# An antibody interface with a PilZ domain-containing protein

The target is a PilZ domain-containing protein from Carnobacteriaceae. The site combines strands bearing polar and hydrophobic side chains with neighbouring loops rich in charged residues.

Target sequence: MLNRRRLFRVRIKGFEQATMINYANKKSTYNIILINISGNGLSFMSRKKFPISKYNKYTFRFELEGEKFELEGYIVRNSFKEEDRYIKYGVKLITLSTKKESELIRRINKYQSRHYRNNILEDQKY

Starting antibody Fv: VH: QVQLQESGAGLVKPSETLSLTCGVAGGLSKRSSYSWIRQPPGKGLEWIGEILIGEFIAYNPSLKSRVTISVDTSKSQFSLKLSSVTAADTAVYYCARHGSNSGSDTYSAYWGQGTLVTVSS VL: DIQMTQSPSILSASVGDRVTITCRASQSTNDDVAWYQQKPGKAPTLVIYDNTKLQSGVPSRFSGTESGTEFTLTISSLQPDDFATYYCQQGDPFQLTFGQGTKLEIK

Here is the predicted structure of the unmutated complex.
Amino acid sequence: MLNRRRLFRVRIKGFEQATMINYANKKSTYNIILINISGNGLSFMSRKKFPISKYNKYTFRFELEGEKFELEGYIVRNSFKEEDRYIKYGVKLITLSTKKESELIRRINKYQSRHYRNNILEDQKY
Amino acid sequence: QVQLQESGAGLVKPSETLSLTCGVAGGLSKRSSYSWIRQPPGKGLEWIGEILIGEFIAYNPSLKSRVTISVDTSKSQFSLKLSSVTAADTAVYYCARHGSNSGSDTYSAYWGQGTLVTVSS
Amino acid sequence: DIQMTQSPSILSASVGDRVTITCRASQSTNDDVAWYQQKPGKAPTLVIYDNTKLQSGVPSRFSGTESGTEFTLTISSLQPDDFATYYCQQGDPFQLTFGQGTKLEIK
Repeated sequence: MLNRRRLFRVRIKGFEQATMINYANKKSTYNIILINISGNGLSFMSRKKFPISKYNKYTFRFELEGEKFELEGYIVRNSFKEEDRYIKYGVKLITLSTKKESELIRRINKYQSRHYRNNILEDQKY
Repeated sequence: QVQLQESGAGLVKPSETLSLTCGVAGGLSKRSSYSWIRQPPGKGLEWIGEILIGEFIAYNPSLKSRVTISVDTSKSQFSLKLSSVTAADTAVYYCARHGSNSGSDTYSAYWGQGTLVTVSS
Repeated sequence: DIQMTQSPSILSASVGDRVTITCRASQSTNDDVAWYQQKPGKAPTLVIYDNTKLQSGVPSRFSGTESGTEFTLTISSLQPDDFATYYCQQGDPFQLTFGQGTKLEIK
């Protein structure tokens, strides 16, 4: 049975700071800008080039609606254009425990509800 | 070539708002980002904020409560407002364009000439 | 928060010397570092970008290196025109950081 709430991506309005961590070899830490998030994926932008590979796993650390998350994933796509300052990346999240997944979806839904109202008010301001 | 020019009042009274505009010859690009930087007399460079048009604006945390960066693409301009100024905000203010991620047009290679803003009674 | 600690604050050297200026990041994030030269009364000019790449028109005696959280600018044979203040910059979109600057004085 398809769970649409797991697949629905929510746009992060404004910029949201997140940390992407590669524990392989030496620990490498990157500050990134979250674009959107769902129960099974996220998108971010960065000035750095990262390879598309299911073998390069990263930990994504962020806070959403008062809850801290550390989630594993790997990069599945980018939108590189040579003249762009920032590159946009798509990430597939690795299967979460049921408890972590439910908490993530709950926080995504809370974020969407709160920011949907704010976006409507700002659009009307012009 | 990309050229940047700061403009605005060079003297601002304490508690008022500092307001500057950067004109970008050649136009604004959504593929680039733009910054404001300042330098108090005899001191180092301090980043104020960065805008990626249509995507995000980031501010120096120490200034975030008082700073606004905005853009007017029809005039090829972006602007800085800094509210509630004190003598500590006296500085040369620069606007800058960051280069592309692909390298041949270099990062932060395009700076304005700078404009001194003095905060004084 | 990422701090860029630049050293030394003042460097005195003679024409012909090899000089090195160091920036150290407090943590490893967005390790794309740029180096700027600023002469009195002028806007900064870009010397090195992407840690190691030489800006067009900059003499080849300038070079940059990176290793972990440490970044360097080296001038292999100092010339009188190289008297200036040098700044490193880290391009983290959340907390832009310039180093404090190094004043290079020619003796």

Every structure here is a prediction, and every outcome is inferred from those structures rather than measured. Numbering is sequential along each chain. Each trial modifies the parent sequence, the best design up to that point.

## The heavy-chain and light-chain loops

The first trial changes heavy-chain Ile57 to Tyr, heavy-chain Asn101 to Glu and light-chain Thr29 to Met, and predicted affinity falls. In the parent sequence, Ile57 grazes target Phe15, Asn101 forms a backbone hydrogen bond with target Asp84, and Thr29 rests against target Asn31. The variant cannot be placed reliably, so repulsion between the new glutamate and Asp84 is only a possibility.

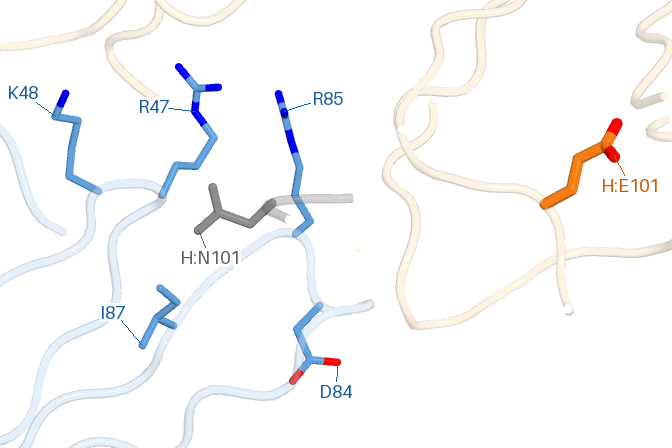
Heavy-chain Asn101 (gray) to Glu (orange) is overlaid on the earlier pose near target Asp84 and Arg85 (blue). Only one of the repeated predictions is pictured each time, with dashes for its possible hydrogen bonds; a bond that most other predictions lack is treated as absent in the text.

Changing light-chain Asp92 to Asn and Phe94 to Arg is predicted to boost binding, and both replacements are kept. Position 92 stays against target Asn31 but loses its hydrogen bond. Arg94 gives up the phenylalanine's packing on target Asn31 through Ile33, while hydrogen bonding to the backbone of target Phe15 and Glu16. Light-chain Asn30 and Asp31 also gain hydrogen bonds, suggesting that this edge suits polar partners.

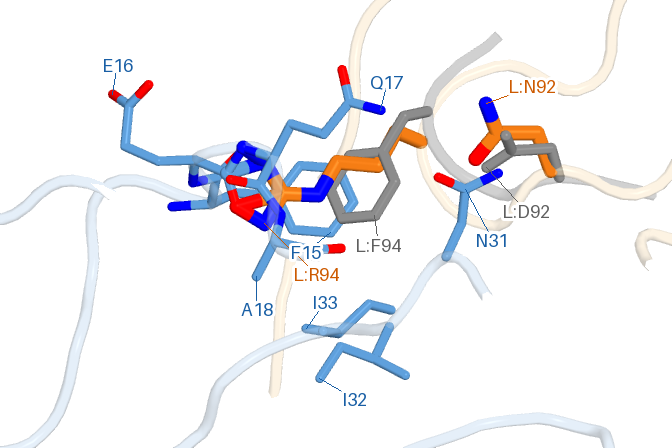
Light-chain Phe94 to Arg and Asp92 to Asn appear with target Phe15, Glu16, Gln17 and Asn31.

Heavy-chain Ser33 to Thr, Gly103 to Lys and Tyr107 to Leu together score above the parent sequence and are carried forward. Position 33 exchanges a hydrogen bond to target Arg85 for packing against target Tyr86. Leu107 settles against Arg85, which the tyrosine only brushes, while position 103 has no stable contact either way. Closer nonpolar packing may outweigh the loss of heavy-chain Glu50's salt bridge to Arg85.

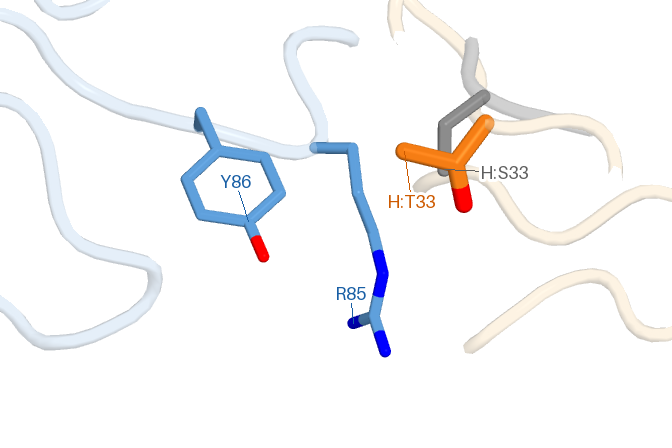
Heavy-chain Ser33 to Thr is shown beside target Arg85 and Tyr86.

## CDR-H2 and the surface around target Met45

With heavy-chain Glu55 to Gln and light-chain Asp31 to Tyr, predicted affinity falls. Gln55 still lies against target Met45, but the salt bridge to target Lys88 becomes a hydrogen bond. Tyr31 extends the aspartate's contact with target Asn31 to target Tyr30 and Lys48. The added packing may not repay the lost charge pairing, although either replacement could be responsible.

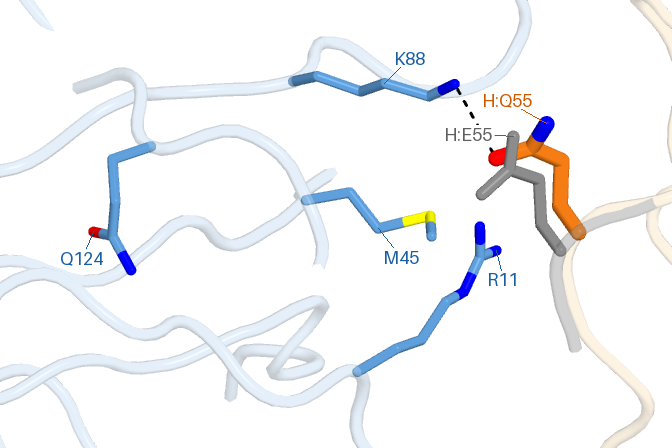
Heavy-chain Glu55 to Gln appears among target Arg11, Met45 and Lys88.

Heavy-chain Arg31 to Asp with Phe56 to Thr is strongly disfavored by the calculation, and no dependable pose emerges. In the parent sequence, Arg31 forms a salt bridge with target Asp84, and Phe56 covers target Phe15, Ile33, Met45 and Tyr86. An acid facing an acidic loop and a small polar group on a hydrophobic patch are both plausible liabilities.

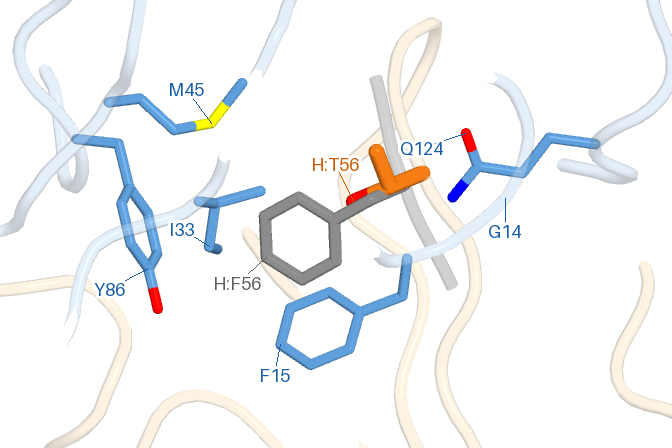
Heavy-chain Phe56 to Thr is overlaid on the earlier pose near target Phe15, Ile33, Met45 and Tyr86.

The next trial changes heavy-chain Glu50 to Arg and Leu52 to Arg, and scores far below the parent sequence. Beforehand, Leu52 packs against target Tyr86 and Glu50 lightly touches it. The variant's placement is uncertain, but long cationic side chains could crowd that ring and repel target Arg85.

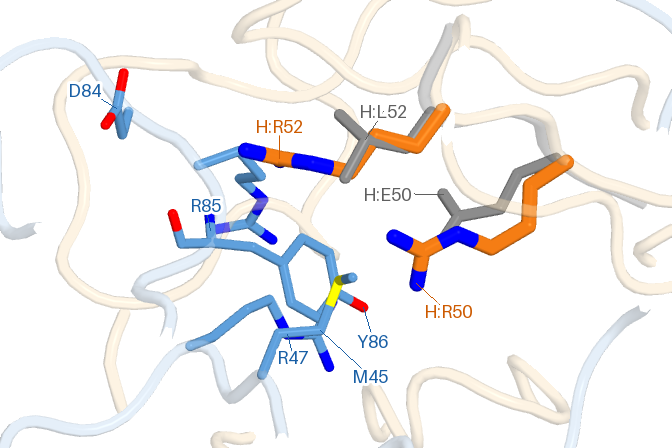
Heavy-chain Leu52 to Arg and Glu50 to Arg are overlaid on the earlier pose near target Met45, Arg85 and Tyr86.

## The target's Arg85 loop and its surroundings

When heavy-chain Lys replaces Arg31 and Arg replaces Ser102, predicted affinity rises, giving a new parent sequence. Lys31 loses the salt bridge to target Asp84 but retains backbone pairing with target Arg85. Whereas Ser102 reaches only target Glu82 and Glu83, Arg102 lies along target Phe80, Glu82 and Ile87 and hydrogen bonds to the backbone of target Arg47, Asp84 and Arg85. Its length probably helps fill this recess.

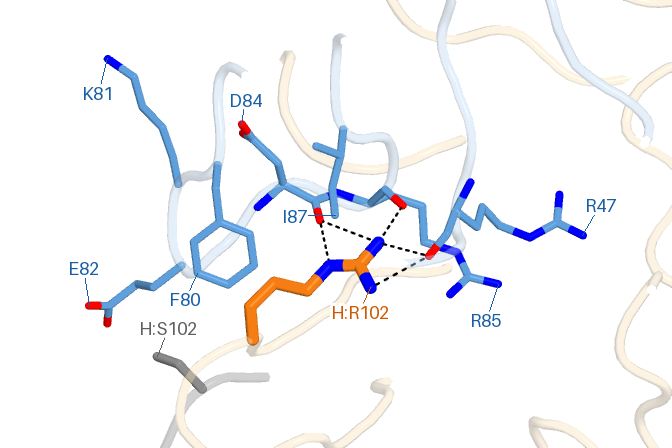
Heavy-chain Ser102 to Arg appears near target Phe80, Glu82 and Ile87, with the old binder overlaid on the new pose.

Heavy-chain Thr33 to Ile with light-chain Asn30 to Gly is predicted to diminish binding greatly. Thr33 ordinarily sits against target Arg85 and Tyr86, while Asn30 hydrogen bonds with target Thr29 and Lys48 and leans on target Tyr30. Isoleucine may be too bulky, or glycine may loosen CDR-L1, but the variant yields no reliable pose to distinguish these explanations.

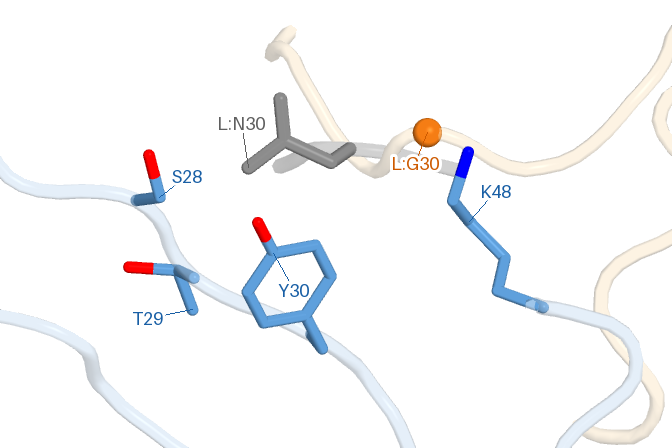
Light-chain Asn30 to Gly is shown with target Thr29, Tyr30 and Lys48.

Combining heavy-chain His98 to Ala, heavy-chain Arg102 to Pro and light-chain Arg94 to Asn makes predicted affinity fall sharply. Position 98 remains marginal, and position 94 keeps target Phe15 while trading target Gln17 for the backbone of Ile32. Pro102 touches target Glu83 and Arg85 but loses the arginine's hydrogen bonds and its reach to target Phe80 and Ile87. Short, rigid and lacking a backbone NH, proline is a plausible cause, though it is not tested alone.

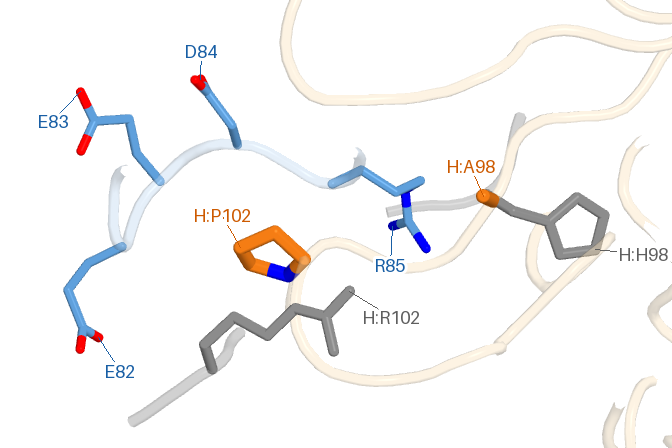
Heavy-chain Arg102 to Pro and His98 to Ala appear near target Glu82 through Arg85, with the old binder overlaid on the new pose.

Heavy-chain Lys31 to Arg, heavy-chain Arg102 to Phe and light-chain Arg94 to Gln leave predicted affinity about level, so the parent sequence stands. Arg31 forms salt bridges with target Glu83 and Asp84, and Gln94 adds a hydrogen bond to target Gln17. Phe102 loses the arginine's hydrogen bonds yet still covers target Phe80, Glu82 and Ile87. Filling that space may matter more than charge, unless the other replacements mask a loss.

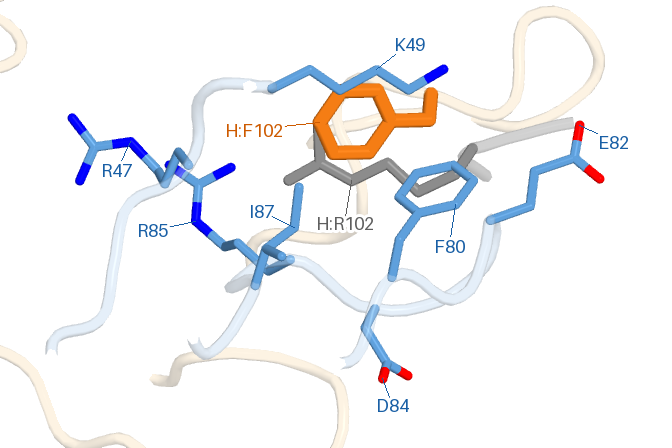
Heavy-chain Arg102 to Phe is drawn with target Lys49, Phe80, Glu82 and Ile87.

A variant carrying heavy-chain Leu107 to Tyr and light-chain Asp32 to Gln scores far below the parent sequence. Position 107 loses its packing on target Arg85, and Gln32 merely skims target Arg47 where Asp32 forms a salt bridge with target Lys48. The pose also shifts, suggesting that one or both original contacts help orient the antibody.

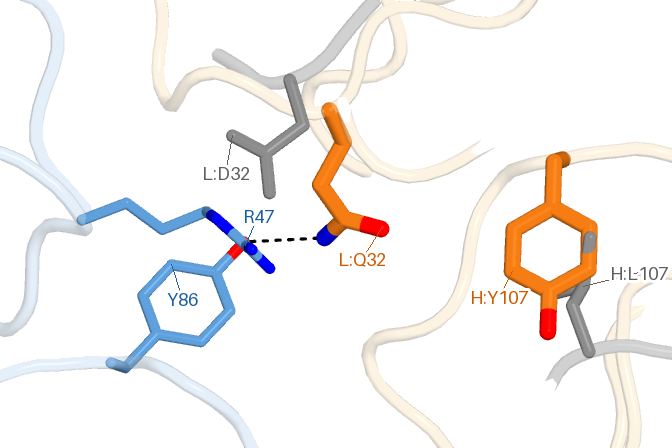
Light-chain Asp32 to Gln and heavy-chain Leu107 to Tyr appear near target Arg47 and Tyr86, with the old binder overlaid on the new pose.

## CDR-L3 and target Asn31

Light-chain Asn92 to Leu with Pro93 to Tyr is disfavored by the calculation. Leu92 still meets target Asn31, whereas Tyr93 keeps target Ile33 and Tyr86 but loses Asn31. Heavy-chain Leu52 and Ala58 also lose packing, so removing proline's constraint may alter how both chains sit.

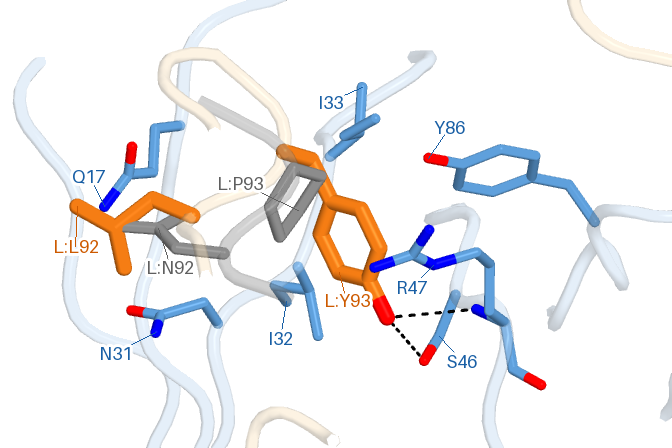
Light-chain Pro93 to Tyr and Asn92 to Leu are shown with target Asn31, Ile33 and Tyr86.

Heavy-chain Ser32 to Gln with light-chain Asn92 to Arg is predicted to diminish binding. Position 32 scarcely reaches target Arg85 in either form, while Arg92 keeps target Asn31 and adds Gln17. Elsewhere, heavy-chain Ala58 and Leu107 lose packing and light-chain Asn30 loses backbone pairing with target Thr29, perhaps the price of accommodating longer side chains.

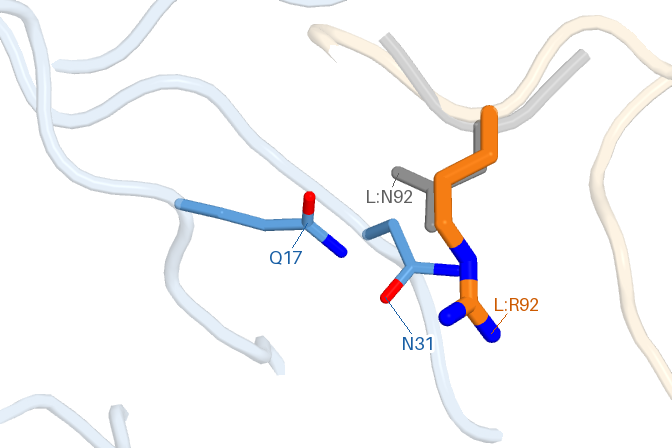
Light-chain Asn92 to Arg appears beside target Gln17 and Asn31.

## From target Phe15 to the charged loop

After heavy-chain Lys31 to Arg and light-chain Arg94 to Asn, predicted binding is essentially unchanged, and neither is adopted. Arg31 regains the salt bridge to target Asp84 but approaches the like-charged target Lys81, effects that may cancel. Asn94 stays on target Phe15 and exchanges packing on target Gln17 for a backbone hydrogen bond. This tolerance suggests that the earlier sharp fall involving Asn94 comes from its heavy-chain companions.

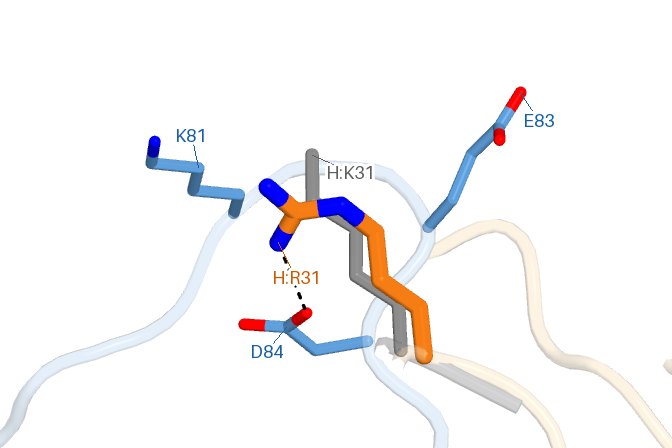
Heavy-chain Lys31 to Arg is drawn with target Lys81, Glu83 and Asp84.

With heavy-chain Thr33 to Ser, Ala58 to Lys and Ser100 to Met, predicted affinity falls steeply. Ser33 hydrogen bonds to target Arg85 instead of packing on it and Tyr86, and Lys58 remains against target Phe15. Met100 loses the serine's hydrogen bond and close fit to Arg85, from which heavy-chain Leu107 also withdraws. Disturbed packing around that arginine is a reasonable explanation.

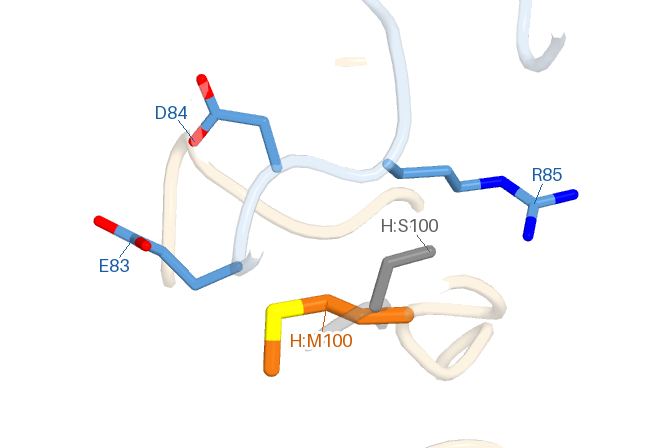
Heavy-chain Ser100 to Met is shown near target Glu83, Asp84 and Arg85.

Heavy-chain Leu107 to Ile with light-chain Arg94 to Ser scores about level with the parent sequence, which is retained. Ile107 touches target Arg85 more lightly, and Ser94 replaces packing on target Phe15 and Gln17 with a hydrogen bond to Gln17. Both positions appear to allow some variation in shape.

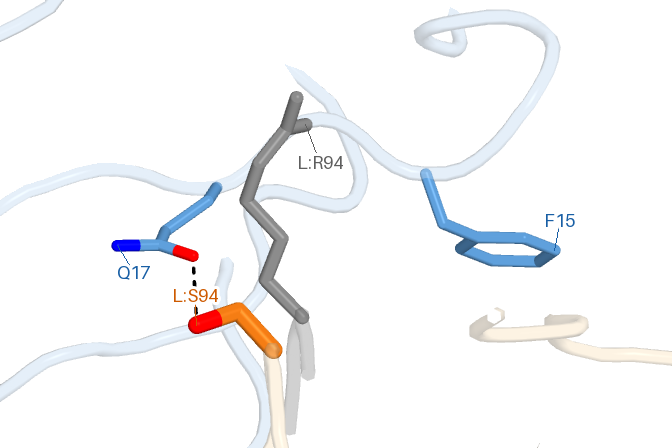
Light-chain Arg94 to Ser appears with target Phe15 and Gln17.

Heavy-chain Phe56 to Ile with light-chain Arg94 to Ser is strongly disfavored by the calculation. Ile56 keeps target Ile33 and Met45 and gains Phe15, but loses Tyr86, while Ser94 again hydrogen bonds to target Gln17. Because Ser94 is tolerated in the preceding trial, the missing aromatic ring is the likelier cause.

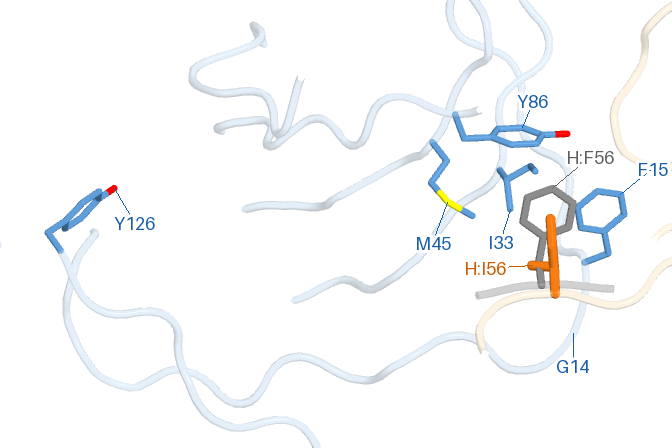
Heavy-chain Phe56 to Ile is drawn among target Phe15, Ile33, Met45 and Tyr86.

## The interface as a whole

The best design carries heavy-chain Lys31, Thr33, Arg102, Lys103 and Leu107 with light-chain Asn92 and Arg94. Its predicted affinity is far above that of the start, and its interface is modelled with confidence.

Final sequence: VH: QVQLQESGAGLVKPSETLSLTCGVAGGLSKKSTYSWIRQPPGKGLEWIGEILIGEFIAYNPSLKSRVTISVDTSKSQFSLKLSSVTAADTAVYYCARHGSNRKSDTLSAYWGQGTLVTVSS VL: DIQMTQSPSILSASVGDRVTITCRASQSTNDDVAWYQQKPGKAPTLVIYDNTKLQSGVPSRFSGTESGTEFTLTISSLQPDDFATYYCQQGNPRQLTFGQGTKLEIK

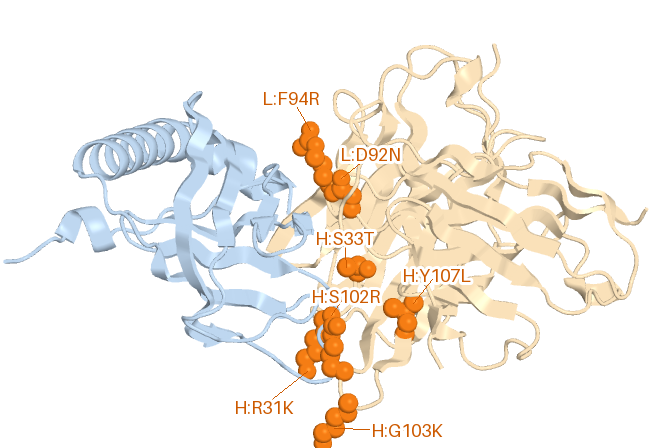
The final complex shows the target in pale blue, the binder in pale orange and the replaced side chains as orange spheres.

The predictions favor a heavy chain that fits closely around target Arg85 and Tyr86, using compact Thr33 and Ser100, aliphatic residues at 52 and 107, and aromatic Phe56 across the adjoining hydrophobic patch. They also favor a large residue at heavy-chain 102, such as Arg or Phe, that reaches target Phe80 and Ile87. Acids at heavy-chain 55 and light-chain 32 complement target Lys88 and Lys48, while light-chain Asn30, Asn92 and Pro93 follow the strand around target Asn31. Heavy-chain 31 accepts Lys or Arg, and light-chain 94 accepts several polar residues.

The calculations disfavor variants that neutralize those acids, remove the ring at heavy-chain 56, put arginines at heavy-chain 50 and 52, or introduce proline at heavy-chain 102 or glycine at light-chain 30. Because every trial combines replacements, these preferences at individual positions remain inferences.